# Minibinder replacements at a loop-rich surface of HPPK

The target is 2-amino-4-hydroxy-6-hydroxymethyldihydropteridine pyrophosphokinase (HPPK), an enzyme of folate biosynthesis.

Target sequence: MHRVFLSIGSNIGEKEKNCLQAIAILEQSGLIINKKSSIYITKPWGFKNQPDFANMAVEAFTDFDPRELLQLIKKIEKQMGRKSTIKYGPRIIDIDIIFYDNLIYESENLNIPHPLMHKRYFVLKPLVEIAPDFVHPVLGLTIKELFDNL

Starting binder, 63 residues: MKLPKIDDEEDYLLYFKGLRKVAKAYAKANGGRNDRESLHAIKDEFFAAFRPVLEERAAKRAQ

Computed backbone of the complex, before any changes:
Amino acid sequence: MHRVFLSIGSNIGEKEKNCLQAIAILEQSGLIINKKSSIYITKPWGFKNQPDFANMAVEAFTDFDPRELLQLIKKIEKQMGRKSTIKYGPRIIDIDIIFYDNLIYESENLNIPHPLMHKRYFVLKPLVEIAPDFVHPVLGLTIKELFDNL
Amino acid sequence: MKLPKIDDEEDYLLYFKGLRKVAKAYAKANGGRNDRESLHAIKDEFFAAFRPVLEERAAKRAQ
């Protein structure tokens, strides 16, 4: 089993339900969800017609390797985005792999840890809630310290 | 503890990619793990070596 941290976000439709639905599908697919952050609602920075964002983080355990986990994530995103049975458009979900154990992994399609995660309030805020003491394997700072550097 | 101040996003990504490679190589040499003190030293040393690259790139943009 590998310890992973995922960032989950939605800004269309039933945002909170979309995030919770993504977690349910991940669990049904074999991930063991150990911790879930609160859902953080962030307003657009000032323009009308832009939906609020819902963001959360999860700590999970998986036997999937990094590429298998990415493929599962893309499948879930496509399924939720392709469920156009909602008359007014598809639901959008974004699931990002933030950490996979202490792995430092780079490929054309996948970078772990995510290169800009530590610059993003909507990634760090939920992570601080569930894993303040986790040490970034490249930067050598805890999640709490990274959050304080924002 | 502070992150280096690199304002340009492309410069930051170049810095991060370089640091990532050094951190990965160090971890491989140490059984797949880096401790905090080693990462801090690696980060500081790499930034000092990278600073001239930042300065050269900034000068090029000002031209």
């Amino acid at each position: 089993m590998h310890r992973v941290f995922l960032s989950i976000g939605s800004n269309i439709g039933e945002k909170e339900k979309n995030c919770l639905q993504a977690i349910a599908i991940l669990e049904q697919s074999g991930l063991i969800i150990n911790k879930k952050s609160s859902i953080y609602i962030t307003k657009p920075w000032g323009f009308k017609n832009q939906p609020d964002f819902a963001n959360m983080a999860v700590e999970a355990f998986t036997d999937f390797d990094p590429r298998e986990l990415l493929q599962l994530i893309k499948k879930i995103e496509k399924q939720m985005g392709r469920k156009s049975t909602i008359k007014y458009g598809p639901r959008i979900i974004d699931i990002d792999i933030i950490f996979y154990d202490n792995l430092i992994y780079e490929s054309e399609n996948l970078n772990i840890p995510h290169p800009l995660m530590h610059k993003r309030y909507f990634v760090l805020k939920p992570l601080v809630e569930i894993a303040p003491d986790f040490v970034h394997p490249v930067l050598g700072l805890t999640i709490k310290e990274l959050f304080d550097n924002l | 503890m502070k992150l280096p101040k690199i304002d340009d996003e492309e410069d930051y990504l170049l810095y991060f990619k370089g640091l990532r490679k050094v951190a990965k190589a160090y971890a491989k040499a140490n059984g797949g793990r880096n401790d905090r003190e080693s990462l801090h030293a690696i980060k500081d040393e790499f930034f000092a070596a990278f600073r001239p690259v930042l300065e050269e790139r900034a000068a090029k943009r000002a031209q």

The site consists mostly of loops near the target's C-terminus. The binder's N-terminal loop lies against target L139, L141 and N149, its first helix runs from L116 and H118 across V138 to I104, and its second helix covers V135 to G140. All structures and changes in binding are computed, and none has been checked by experiment. Replacements always refer to the binder.

## R20K + N34E

R20K + N34E scores far below the starting design. Binder R20, in the first helix, packs against target I104 and V138, pairs with E106 and hydrogen bonds to N111, whereas loop residue N34 only grazes the target. Lysine keeps the charge but lacks arginine's branched hydrogen-bonding group. That may matter, although the mutant has no reliable docked model to inspect.

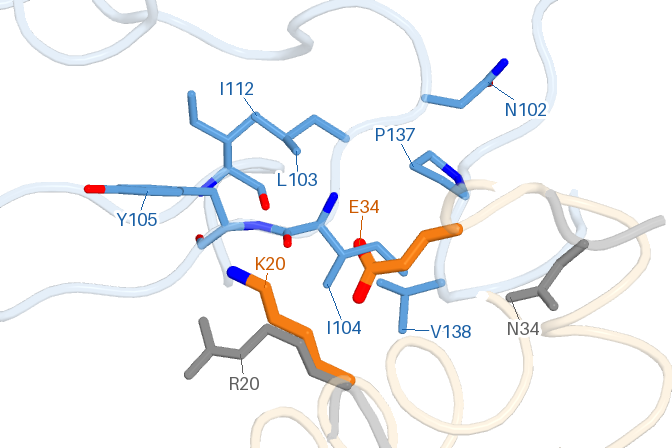
R20K + N34E overlaid on the earlier pose near target I104 and P137, with old side chains gray, new ones orange and target residues blue. Here and below, any dashes link polar atoms that lie close in one sampled model; the text follows the consensus of the predictions, so the two can differ.

## Y12D + K43R

Predicted binding is stronger with Y12D + K43R. In the first helix, D12 gives up tyrosine's packing on target H118 but still hydrogen bonds to it, and its negative charge plausibly suits neighboring K119. In the second helix, R43 hydrogen bonds to the backbone of target L139, a residue the lysine scarcely reached. Either could contribute, and both are carried forward.

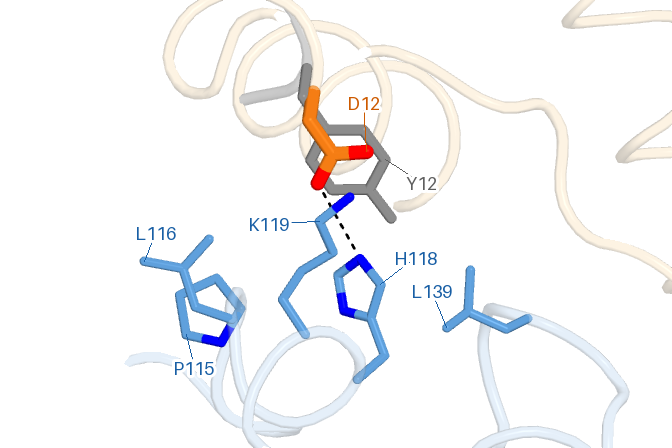
Y12D beside target H118 and K119.

## F16R + R20Q

F16R + R20Q ranks far lower than the best design so far. Binder F16 nestles among target P115, H118, H136, V138 and L139. Arginine there hydrogen bonds to H136 and the P113 backbone but stops packing on H136 and L139. Q20 retains its packing yet loses the N111 hydrogen bond. Burying a charge in place of an aromatic ring probably costs more than the new bonds repay, though both replacements may contribute.

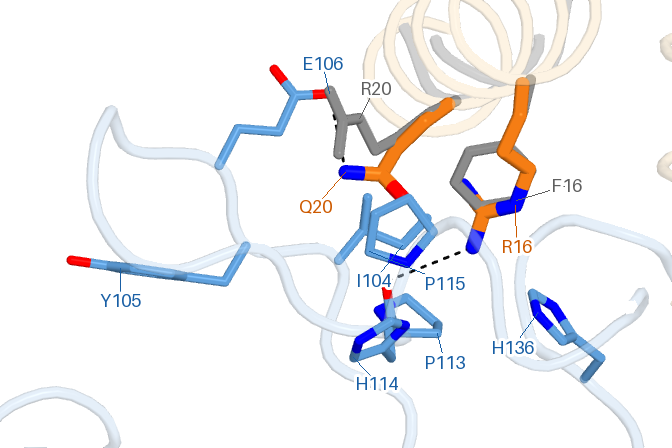
F16R + R20Q near target E106, P113, P115 and H136.

## M1T + L19I + R33Y

M1T + L19I + R33Y leaves computed binding about the same and is not kept. At the binder's tip, threonine loses methionine's packing on target L141 and the backbone bond to N149. I19 meets V138 as leucine did, and Y33 gains packing on N102. These peripheral changes may be minor or may cancel.

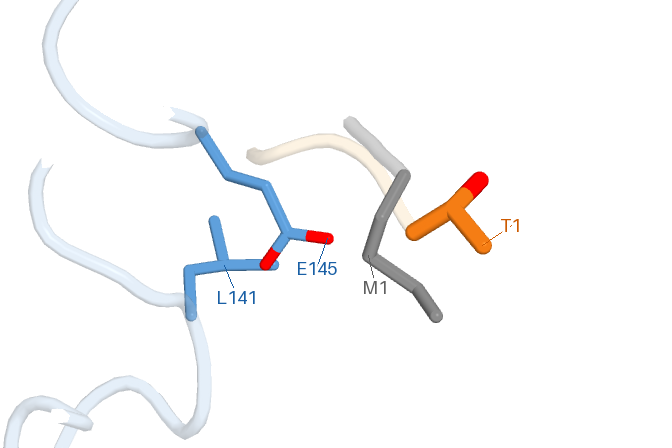
M1T near target L141 and E145.

## D8Y + K24L + A27R + E37A

D8Y + K24L + A27R + E37A is predicted to strengthen binding, and all four are retained. Late in the first helix, L24 offers target I104 a wholly nonpolar neighbor in place of lysine. R27 spans a gap that alanine could not, packing on I104 and hydrogen bonding to the N102 backbone. Positions 8 and 37 make no lasting contact. Better coverage of I104 is a likely explanation, despite D12 losing its bond to H118.

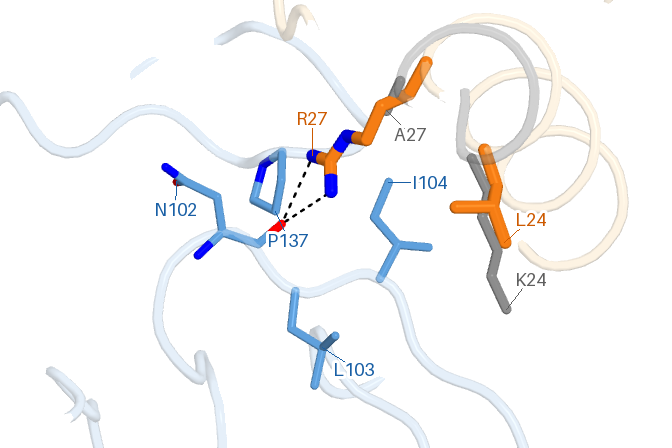
A27R and K24L beside target N102 and I104.

## N34H + R36N + L39F

Computed binding goes down sharply with N34H + R36N + L39F. Binder R36, in the second helix, packs on target V135, hydrogen bonds to the G140 backbone and forms a salt bridge with E145. Short, neutral asparagine sustains none of this. F39 packs on V138 instead of G140, H34 stays marginal, and the binder's N-terminal backbone bonds to N149 disappear.

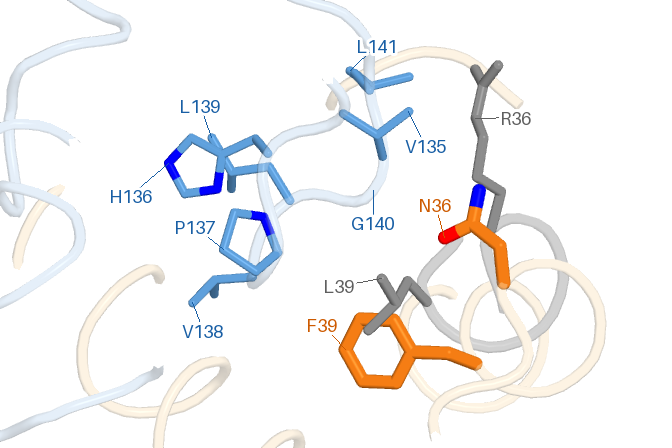
R36N and L39F along target V135 to L141.

## L13Q + F16R + R27K + R36L

L13Q + F16R + R27K + R36L scores far below the best design so far, with no dependable placement on the target. Polar side chains replace L13, which rests on target L116, and the enclosed F16. The arginines that bond to the N102 and G140 backbones also go. With so much altered, no single cause emerges.

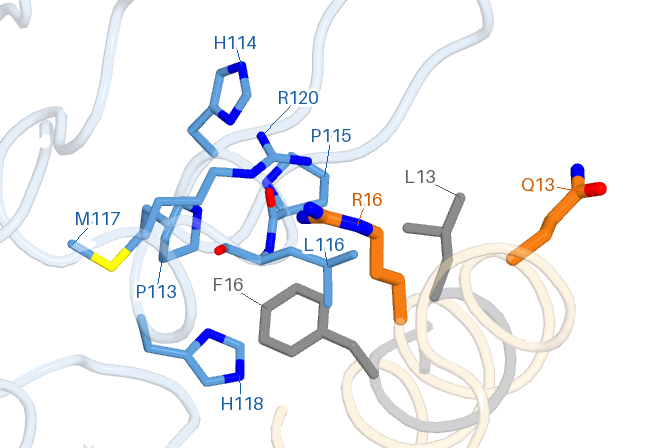
F16R and L13Q overlaid on the earlier pose near target P115, L116 and H118.

## P4Q + L39Y

For P4Q + L39Y, predicted binding is much weaker. The binder adopts a different pose, in which Y39 packs on target L139, L141, L146 and N149 rather than G140. A large ring may fit poorly where leucine lay against the loop. Q4 makes no persistent contact, but removing proline could also loosen the N-terminal loop.

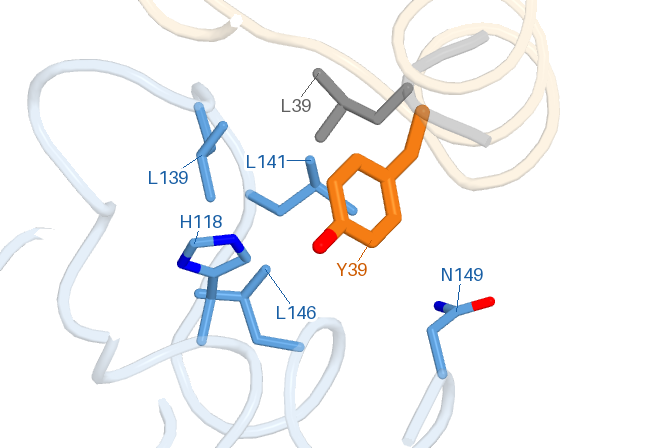
L39Y near target L139, L141 and L146, with the old binder overlaid on the new pose.

## L3H + L13I + A23N + L39R

L3H + L13I + A23N + L39R ranks far lower, and its position on the target is uncertain. Binder L3 had packed on target L139 and L141, A23 on V138, and L39 on G140. All become polar or charged, which probably suits these nonpolar contacts poorly. I13 changes the shape facing L116.

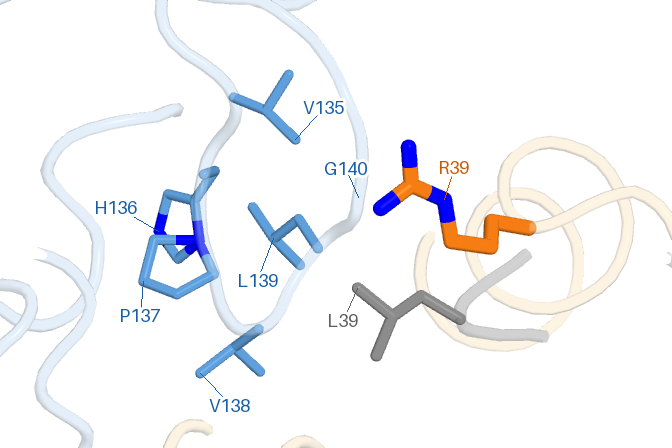
L39R beside target P137 to G140.

## L3I + D12E + A23Q + L24P

L3I + D12E + A23Q + L24P is predicted to weaken binding greatly, and no trustworthy complex results. Proline may disrupt the first helix where it meets target I104, and glutamine may crowd V138. The milder changes, I3 near L141 and E12 near K119, cannot be judged separately.

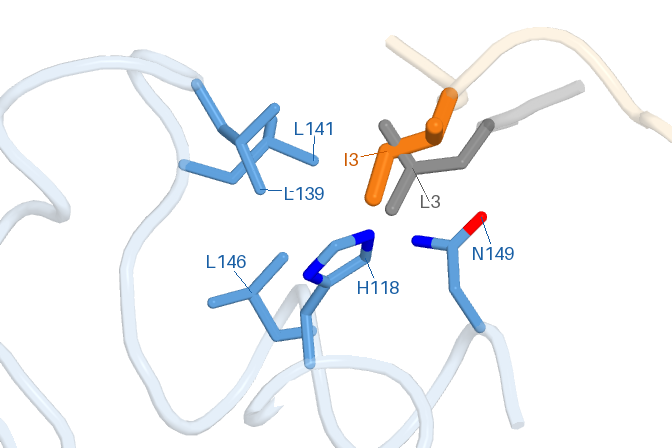
L3I near target L139, L141 and N149.

## K5S + E9T + R20L + L39V

Computed binding goes down steeply for K5S + E9T + R20L + L39V, which lacks a convincing docked arrangement. Leucine cannot reproduce R20's hydrogen bond to target N111. The shorter T9 and V39 may fall short of L116 and G140, respectively, while K5 had no stable contact to lose.

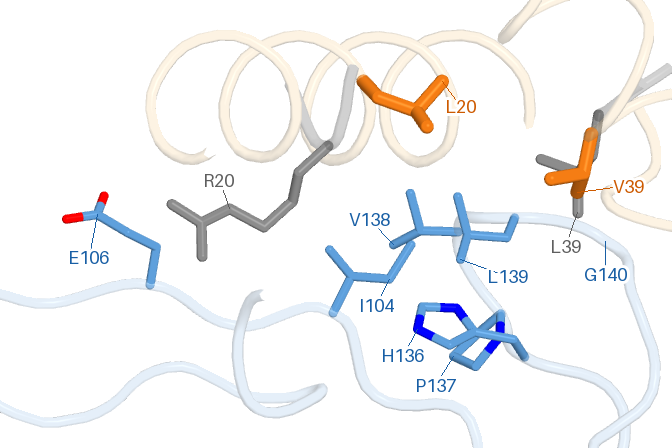
R20L and L39V overlaid on the earlier pose near target I104, E106 and V138.

## K2H + L3S + P4Q + R43M

K2H + L3S + P4Q + R43M scores far below the best design so far and cannot be placed reliably. Serine removes most of the side chain that covered target L139 and L141, and methionine cannot donate R43's hydrogen bond to the L139 backbone. Both losses affect the same target loop, whereas K2 and P4 only brushed the surface.

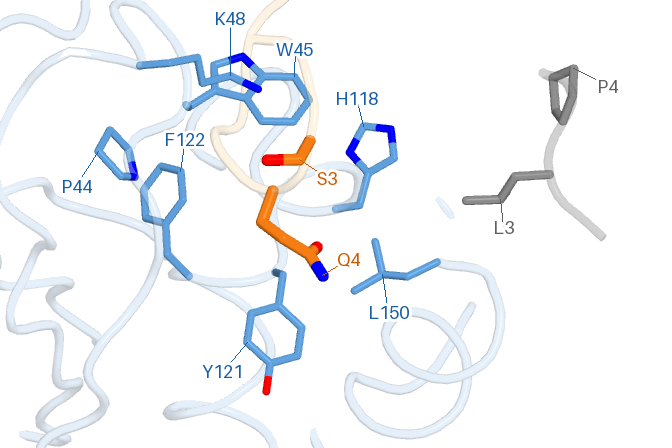
L3S and P4Q overlaid on the earlier pose near target H118, Y121 and L150.

## K2A + N34F + R36K + R43L

Predicted binding is much weaker for K2A + N34F + R36K + R43L, whose binding mode is unresolved. K36 remains positive but may not engage target G140 and E145 together as arginine did, and L43 cannot bond to L139 through its side chain. Positions 2 and 34 had little contact, although F34 adds bulk near P137.

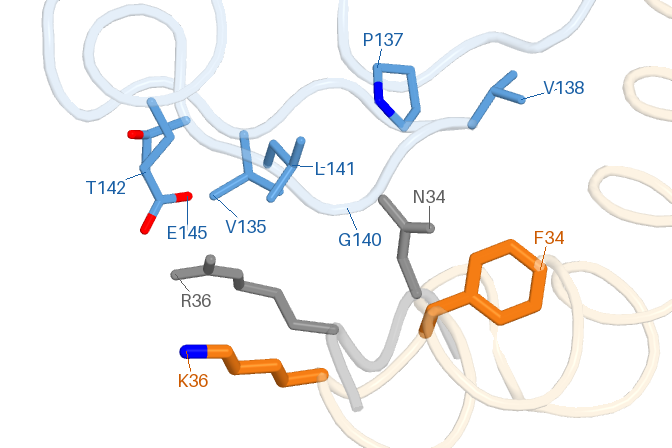
R36K and N34F overlaid on the earlier pose near target P137, G140 and E145.

## K5M + E9R + R27F

K5M + E9R + R27F ranks far lower. At the start of the first helix, E9 had packed on target L116; R9 instead sits near target R120, where like charges probably repel. F27 rests on N102 but loses arginine's backbone hydrogen bond and its packing on I104. M5 makes no regular contact.

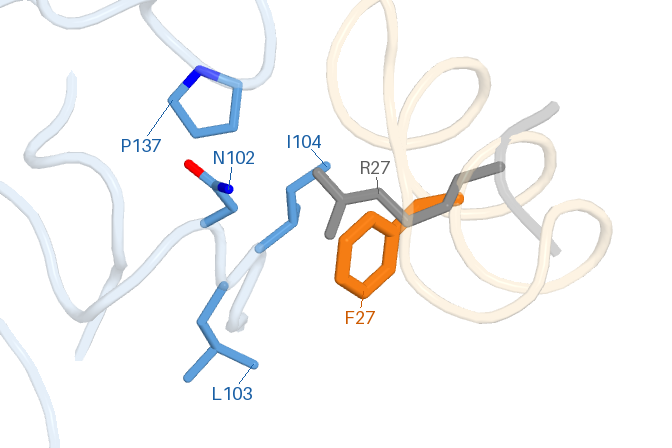
R27F beside target N102 and I104.

## L24M + N34S + D44E

With L24M + N34S + D44E, computed binding goes up, and all three are kept. M24 packs on target I104 as leucine did, while neither S34 nor E44 holds a contact. Elsewhere, binder D12 packs on K119 and R43 on L141, but H40 leaves G140 and L141. These contacts do not clearly explain the gain.

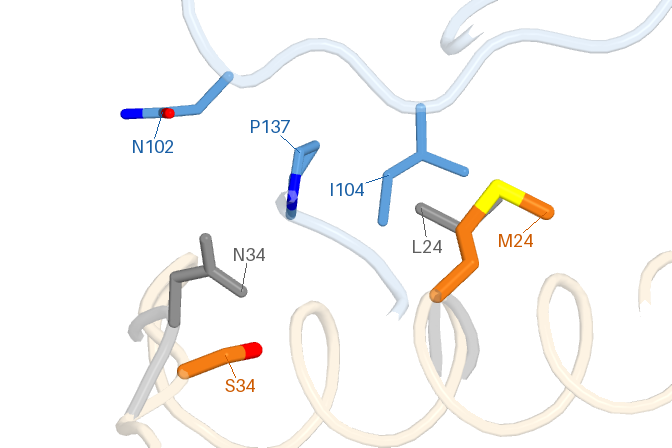
L24M and N34S near target I104 and P137.

## L3Q + K5E + L39K

L3Q + K5E + L39K is predicted to weaken binding severely and yields no credible complex. Polar side chains replace the leucines that pack on target L141 (L3) and on V138 and G140 (L39). E5 also reverses the charge of a residue that now hydrogen bonds to the N149 backbone. Any of these could contribute.

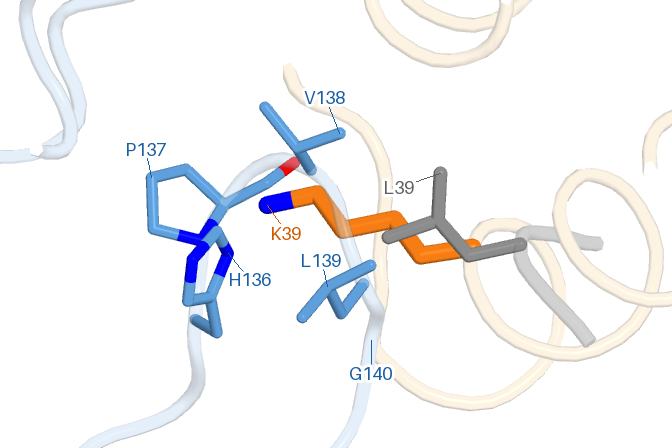
L39K beside target V138 and G140.

## The overall best design

The best design carries D8Y + Y12D + K24M + A27R + N34S + E37A + K43R + D44E. It scores far above the start, and its modelled interface is well defined.

Final sequence: MKLPKIDYEEDDLLYFKGLRKVAMAYRKANGGRSDRASLHAIREEFFAAFRPVLEERAAKRAQ

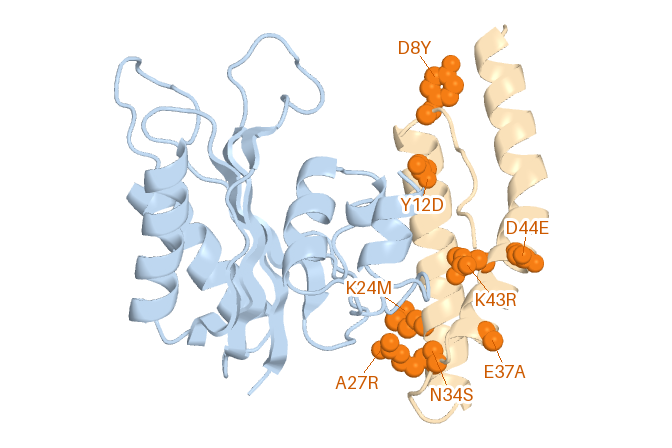
The final complex, with the target pale blue, the binder pale orange and side chains that differ from the start as orange spheres.

## What the target favors

Because replacements come in groups, preferences at single positions are inferences. The predictions favor a nonpolar center: binder F16 among target P115, H118, H136, V138 and L139, flanked by L13 on L116 and by L19 and a small A23 on V138. They also favor leucine at position 3 on L141 and at 39 on V138 and G140, with methionine or leucine at 24 on I104.

Around this center, the models favor arginines that combine packing with hydrogen bonding: R20 with target E106 and N111, R27 with the N102 backbone, R36 with the G140 backbone and E145, and R43 with the L139 backbone. Acidic E9 and D12 complement target R120 and K119.

The predictions argue against polar or charged groups in the nonpolar center, aromatic rings at position 39, proline within the first helix and positive charge near target R120. Every mutant that replaces one of the four arginines, even with lysine, ranks far lower.